# Designing a minibinder for an archaeal exosome protein

The target is an exosome protein from Candidatus Bathyarchaeota archaeon, possibly just one domain of it.

Target sequence: MSFQERNEISPFLIEVSVIAHATENLKKVKKAVLNILPQEDQASASFSIQALKGHHGNPIFMIKTNLKNLSRNFLDFLFKALSTEDKNKLFNEINNHIDKECNLYVRLDKQAAFIGEARIKQEDPIRIRMKFKNWKRSKLLKTLQELLKNEEILRSSFKA

Starting binder: QEIYEMTVKEFFRLLDWRKENPNSTVEEFMKIREELVQARKAGEVPDDGEKIQISEENLLSHYKQYQ

Computed backbone of the complex, before any changes:
């Protein structure tokens, strides 16, 4: 995989969503989402909040935002924010995170996000979906794995 | 399908009202929702809550569970 291919990877769509349960503060849940976004995306974030009925009849709230900046900047930010342990887990399990339509799914801990930390968690997550167009799934998978392992690219993103 | 906007406080107050009024009709339920919203818009209560959207289907689903 070439260095040029890594530098040209940009999502077509970035959707961030989260469920707020009836006992949770919507403002705090929105803050948790904002905390795992680059600062420029925080300033321009627009949220929709839909009230739904949970499985047991309780109210739940679906909070969604689509990022306006569709460069690789968010991908670099997210991969840099993950701990070494979480990057290794995502690397090893990447096949389970990319669907046939080339969406990459990452699920983050809501509580960790509220204090500004990106931690992978499967239950009750902040759900990130990044769609990539004009990619073969196998090539996308390999390219994302290289980004997860390439300390040079991640270190350069921190310097910016 | 109709989409309604209200605050989180209005939504939970409406559900509390429904629990206290188990024999109420859909029409009464929807009237209470409107009265709660209009009180806020008229300045009778603070307008400082998070706004939510709820479909008519989901709103009526909540109504029906307290029959």
């Amino acid at each position: 995989m070439s260095f040029q291919e890594r530098n040209e990877i940009s999502p077509f769509l970035i959707e961030v969503s989260v469920i707020a349960h009836a006992t949770e503060n919507l403002k705090k849940v929105k803050k948790a989402v904002l905390n795992i976004l680059p600062q420029e995306d925080q300033a321009s974030a627009s949220f929709s909040i839909q009230a739904l009925k949970g499985h047991h009849g309780n109210p739940i709230f679906m909070i969604k935002t689509n990022l306006k900046n569709l460069s690789r900047n968010f991908l670099d930010f997210l991969f840099k924010a993950l701990s070494t342990e979480d990057k290794n887990k995502l690397f090893n399990e990447i096949n389970n995170h990319i669907d046939k339509e080339c969406n990459l799914y990452v699920r983050l801990d809501k509580q960790a996000a509220f204090i500004g930390e990106a931690r992978i968690k499967q239950e009750d997550p902040i759900r990130i979906r990044m769609k990539f167009k004009n990619w073969k799934r196998s090539k996308l998978l390999k390219t994302l794995q290289e980004l997860l392992k390439n300390e040079e690219i991640l270190r350069s993103s921190f310097k910016a | 399908q109709e989409i309604y906007e209200m605050t989180v406080k209005e939504f939970f107050r409406l559900l509390d009202w429904r629990k206290e009024n188990p024999n109420s009709t859909v029409e009464e339920f929807m009237k209470i929702r409107e009265e709660l919203v209009q009180a806020r818009k008229a300045g009778e209560v603070p307008d400082d809550g998070e706004k939510i959207q709820i479909s008519e289907e989901n709103l009526l689903s909540h109504y029906k569970q307290y029959q």

Nothing here was tested at the bench: all structures and effects on binding are model predictions.

## The binder's helices and strand

The binder's Glu20, in helix 1, has no lasting contact with the target. If only gains in binding count, does glutamine in its place qualify? It doesn't; predicted binding is about flat. Gln20 makes no steady contact either, so the lost charge probably matters little. The starting binder remains the reference, the best design so far, from which the next is built and against which it is judged.

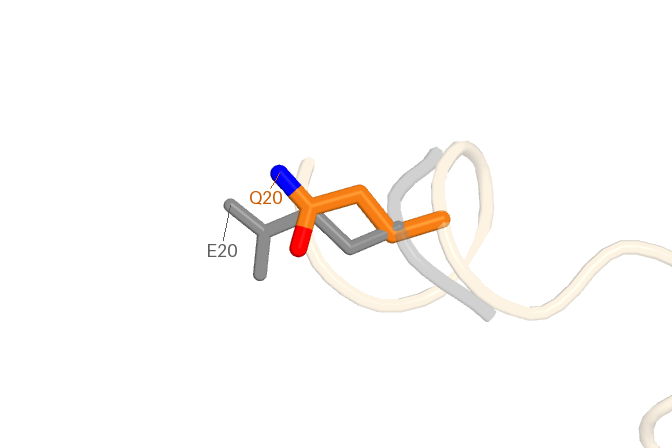
Glutamine in place of binder Glu20, with the old side chain gray, the new one orange, and no target residue (blue in other views) near enough to draw. Each close-up shows one of several predicted models, with close polar atoms joined by dashes; the text follows the consensus of the predictions, so the two can differ.

The binder's Gln53, in strand 2, pairs through backbone hydrogen bonds with target Ile49 and Ala51, while its Asn58, in helix 3, rests on target Leu52. Does leucine in place of Gln53, with glutamine in place of Asn58, cost affinity? Yes, predicted affinity falls sharply. The model cannot place this binder reliably, and either substitution could be responsible.

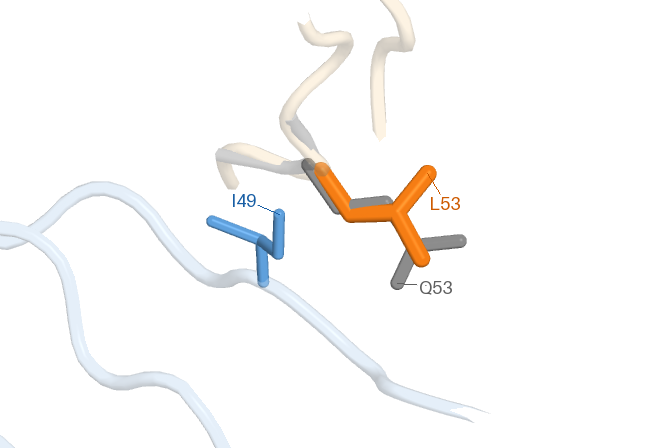
Leucine in place of binder Gln53, overlaid on the reference pose beside target Ile49.

Binder His62, in helix 3, lies against target Lys53 and Pro59. Is lysine in its place worth pursuing? No, it is predicted to bind far worse, with no dependable pose. A flexible, positive side chain probably makes a poor substitute for a ring beside the target's own lysine.

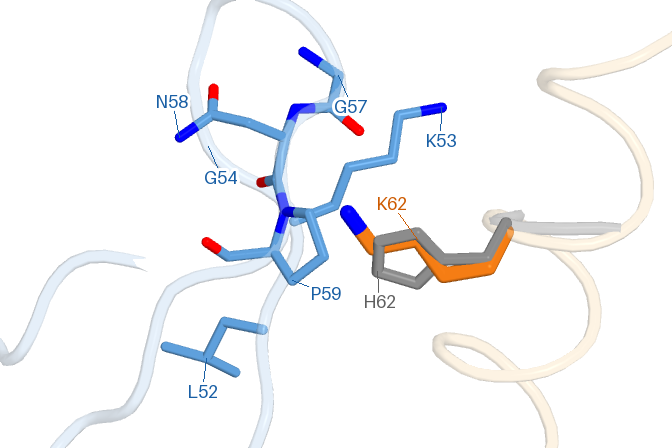
Lysine in place of binder His62, overlaid on the reference pose near target Lys53 and Pro59.

Does asparagine in place of that same His62 make the cut? It doesn't; computed binding drops steeply and the pose is again uncertain. Asparagine is neutral, which suggests that losing the ring's packing surface matters apart from charge.

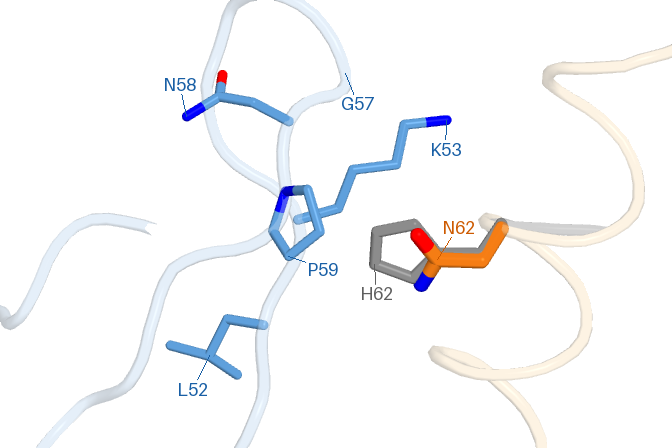
Asparagine in place of binder His62, overlaid on the reference pose near target Lys53 and Pro59.

Next to the binder's strand-pairing Gln53, its Ile54 touches target Ala51. Is affinity lost with arginine in place of Gln53 and leucine in place of Ile54? Yes, the predicted loss is large, and no clear binding mode emerges. Leucine favors strands less than isoleucine does, but its effect cannot be separated from arginine's.

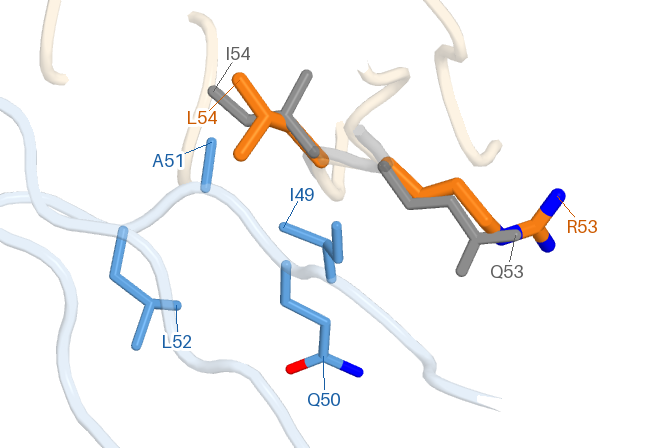
Arginine and leucine in place of binder Gln53 and Ile54, overlaid on the reference pose along target Ile49 to Leu52.

## Around the target's Phe61

Binder Phe11, in helix 1, covers target Pro59 and Phe61. Does valine in its place merit a follow-up? No, modelled binding is much weaker, and the placement is unreliable. Valine is probably too short to cover these two nonpolar rings.

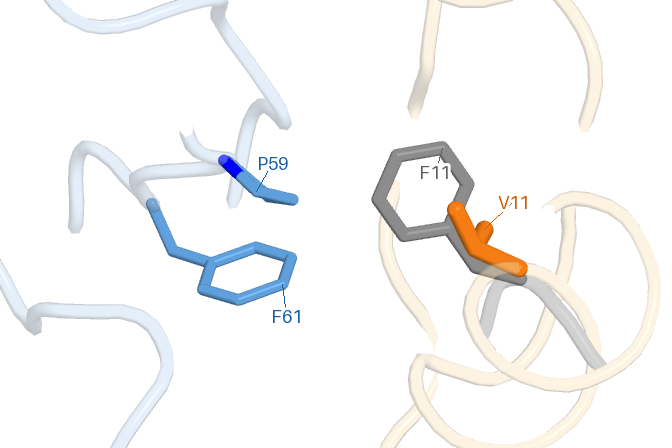
Valine in place of binder Phe11, overlaid on the reference pose by target Pro59 and Phe61.

From strand 2, binder Ile52 presses against target Ile49 and Phe61. Does threonine in its place earn a spot? It doesn't; predicted binding falls a long way, leaving no trustworthy pose. Threonine keeps the branched shape but is smaller and brings a hydroxyl, likely a poor match for this greasy patch.

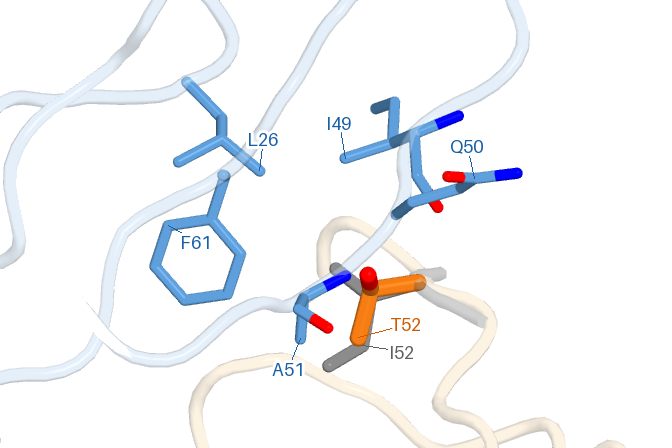
Threonine in place of binder Ile52, overlaid on the reference pose near target Ile49 and Phe61.

Binder Phe12, like its helix 1 neighbor, contacts target Pro59 and Phe61. Does methionine in its place give up affinity? No, it gains predicted affinity and becomes the reference. Met12 keeps the contact with Pro59 but not Phe61. Its flexible, nonpolar chain may fit more comfortably, though the contacts alone don't explain the gain.

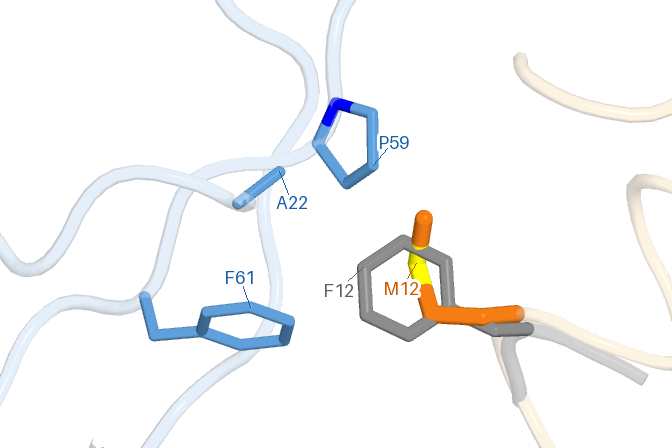
Methionine in place of binder Phe12, with target Ala22, Pro59 and Phe61.

## The strand and the loop before it

Binder Gln53 still pairs with the backbone of target Ile49 and Ala51. Is aspartate in its place worth taking further? No, it is expected to bind far worse, and the model settles on no pose. Aspartate is a poor strand former, so it may unsettle the pairing even though those bonds use only backbone atoms.

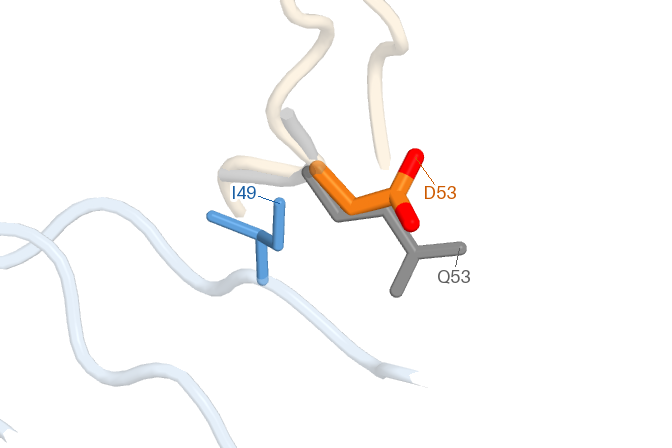
Aspartate in place of binder Gln53, overlaid on the reference pose beside target Ile49.

In the loop, binder Glu50 touches target Leu26 and Ile49 and forms a salt bridge with target Lys30. Does proline in its place clear the bar? It doesn't; computed binding declines sharply and the pose is in doubt. Proline cannot form the salt bridge, a likely cause, and it also constrains the backbone.

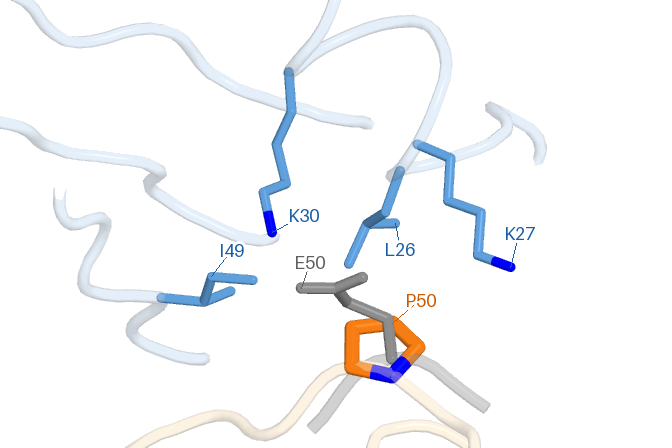
Proline in place of binder Glu50, with target Leu26, Lys27, Lys30 and Ile49.

Binder Lys51 only grazes target Ile49, two positions from the binder's backbone-paired Gln53. Does affinity suffer with histidine in place of Lys51 and threonine in place of Gln53? Yes, predicted affinity is far lower, without a credible pose. Threonine usually suits strands, but this design cannot show which substitution does the damage.

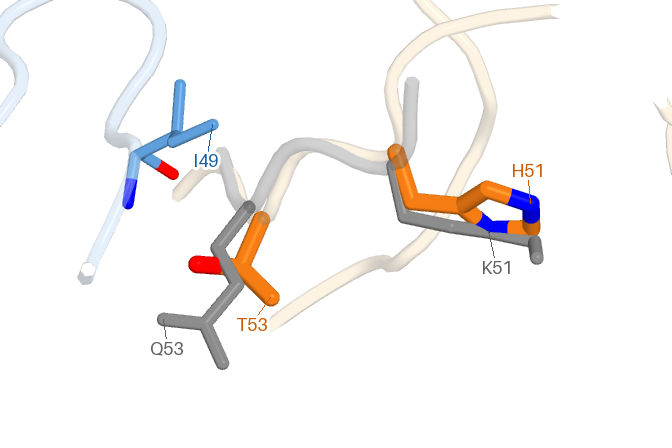
Histidine and threonine in place of binder Lys51 and Gln53, overlaid on the reference pose beside target Ile49.

## Nonpolar and charged contacts

In the reference, binder Phe11 spans target Ala51, Pro59 and Phe61, and binder Ser61, in helix 3, leans on target Lys53. Is isoleucine in place of Phe11, with tyrosine in place of Ser61, worth pursuing? No, modelled binding is far worse, and the docking is unclear. Isoleucine may cover too little, as valine seemed to, or tyrosine may crowd its site.

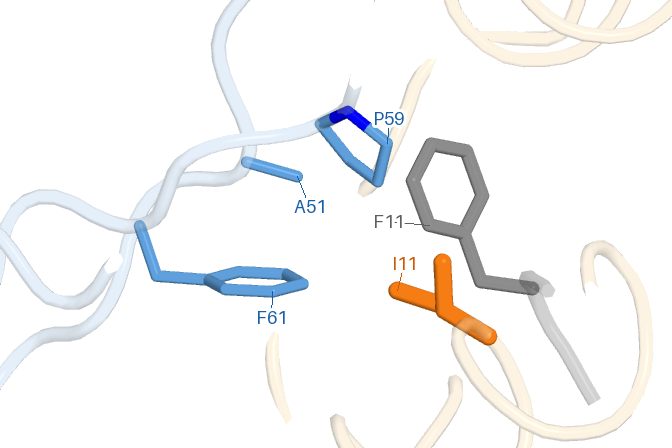
Isoleucine in place of binder Phe11, with target Ala51, Pro59 and Phe61.

Does glutamine in place of binder Lys51, the residue that just brushes target Ile49, qualify as a gain? It doesn't; predicted binding goes down and the pose is unreliable. So faint a contact does not explain the decline.

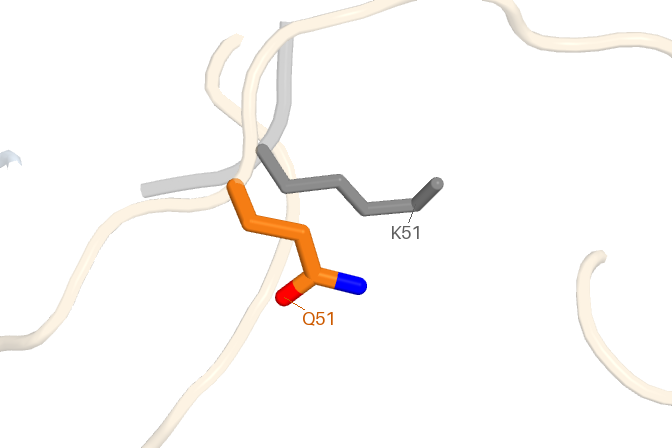
Glutamine in place of binder Lys51, with no target residue near enough to draw.

Binder Glu50 bridges to target Lys30, while binder Gln65, in helix 3, touches target Gly57 and hydrogen-bonds to its backbone. Does valine in place of Glu50, with arginine in place of Gln65, lose affinity? Yes, computed affinity drops, with no firm placement. The missing salt bridge is a plausible cause, though arginine may contribute.

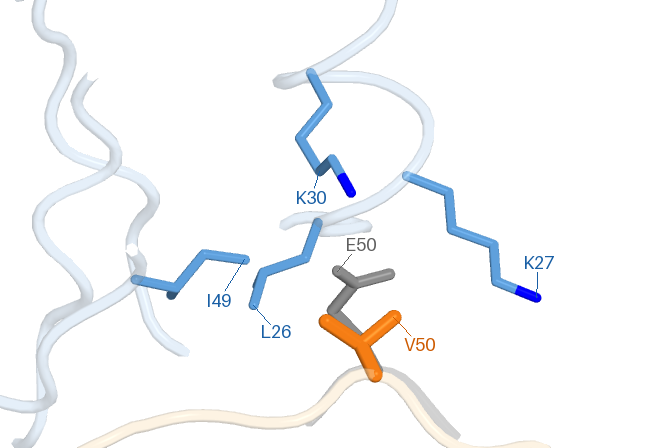
Valine in place of binder Glu50, with target Leu26, Lys27, Lys30 and Ile49.

Beside that salt bridge, binder Ile52 lies on target Ile49 and Phe61. Is arginine in place of Glu50, with glutamate in place of Ile52, a promising direction? No, it is predicted to bind much more weakly and has no convincing pose. Arginine could repel target Lys30, and glutamate would bring charge to a nonpolar patch; either might be enough.

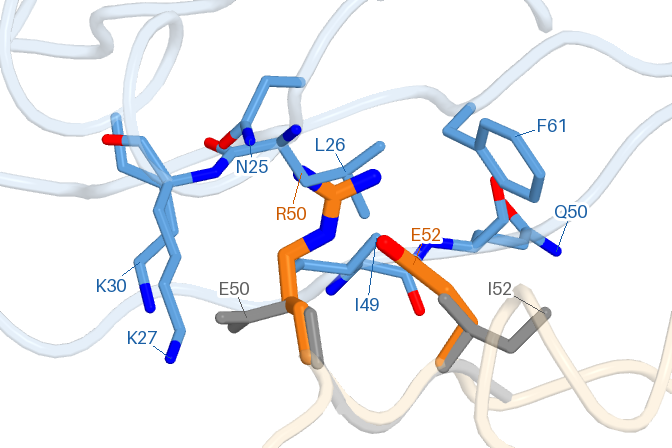
Arginine and glutamate in place of binder Glu50 and Ile52, overlaid on the reference pose near target Leu26, Lys30, Ile49 and Phe61.

## The target's Lys53 and strand edge

Binder Ser61 and His62 both contact target Lys53, and His62 also touches target Pro59 and hydrogen-bonds to the backbone of target Leu52. Does glycine in place of Ser61, with phenylalanine in place of His62, make the cut? It does; predicted binding goes up, and this design, which retains Met12, becomes the reference.

Phe62 nestles against target Leu52, Lys53, Asn58 and Pro59. The backbone of Gly61 hydrogen-bonds to target Lys53, as binder Gln65 now does too. A larger ring beside a smaller neighbor may let the helix sit more snugly, but the credit belongs to the pair.

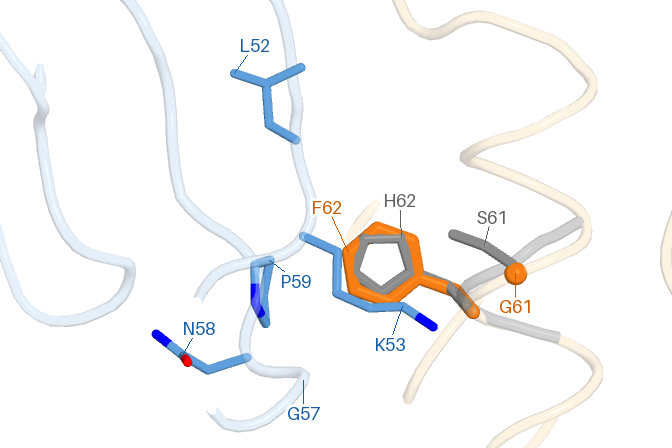
Glycine and phenylalanine in place of binder Ser61 and His62, with target Leu52, Lys53, Gly57, Asn58 and Pro59.

Binder Val8, in helix 1, skims target Leu26 and Phe61, and binder Gln53 maintains the strand pairing. Is affinity lost with alanine in place of Val8 and threonine in place of Gln53? No, predicted affinity rises, and both substitutions join the reference.

Ala8 sits against target Phe61, perhaps because its small size allows a closer approach. Thr53 keeps both backbone partners and adds a hydrogen bond to the backbone of target Ile49. Neither was tested alone. Threonine's earlier poor showing may therefore reflect the accompanying His51 or the different reference.

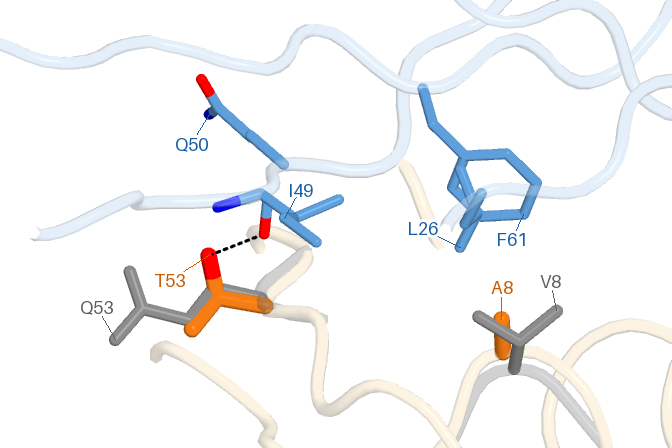
Alanine and threonine in place of binder Val8 and Gln53, with target Leu26, Ile49, Gln50 and Phe61.

## What the predictions favor

The best design carries Ala8, Met12, Thr53, Gly61 and Phe62. It is predicted to bind far better than the starting binder, with a confidently modelled interface.

Final binder: QEIYEMTAKEFMRLLDWRKENPNSTVEEFMKIREELVQARKAGEVPDDGEKITISEENLLGFYKQYQ

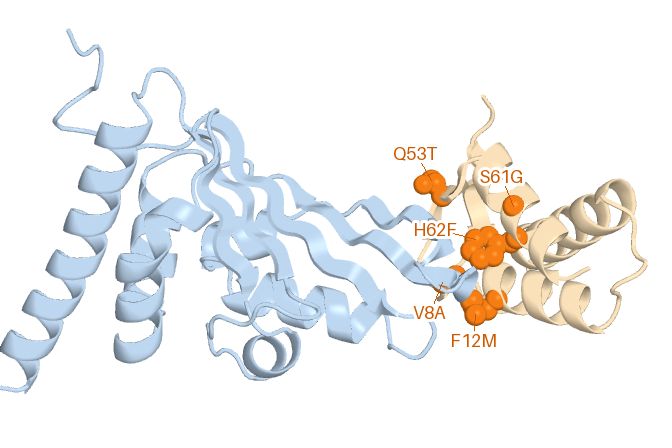
The final complex, with the target pale blue, the binder pale orange and the substituted side chains as orange spheres.

The predictions favor nonpolar cover over the target's Ile49, Pro59 and Phe61. In the binder, that means the ring of Phe11 and the branched Ile52, supported by flexible Met12, Leu15 and small Ala8. They also favor a binder strand paired with target Ile49 and Ala51, with strand-friendly threonine at 53 and isoleucine at 54, preceded by acidic Glu50 facing target Lys30. Around the target's Lys53 and Gly57, they favor an aromatic ring at binder position 62, glycine beside it at 61, and hydrogen bonding from Gln65.

On the binder, the predictions argue against shrinking Phe11, making position 52 polar, removing the acid at 50, placing aspartate at 53, or putting lysine or asparagine at 62. They also favor leaving Lys51 alone, although its contacts do not reveal why.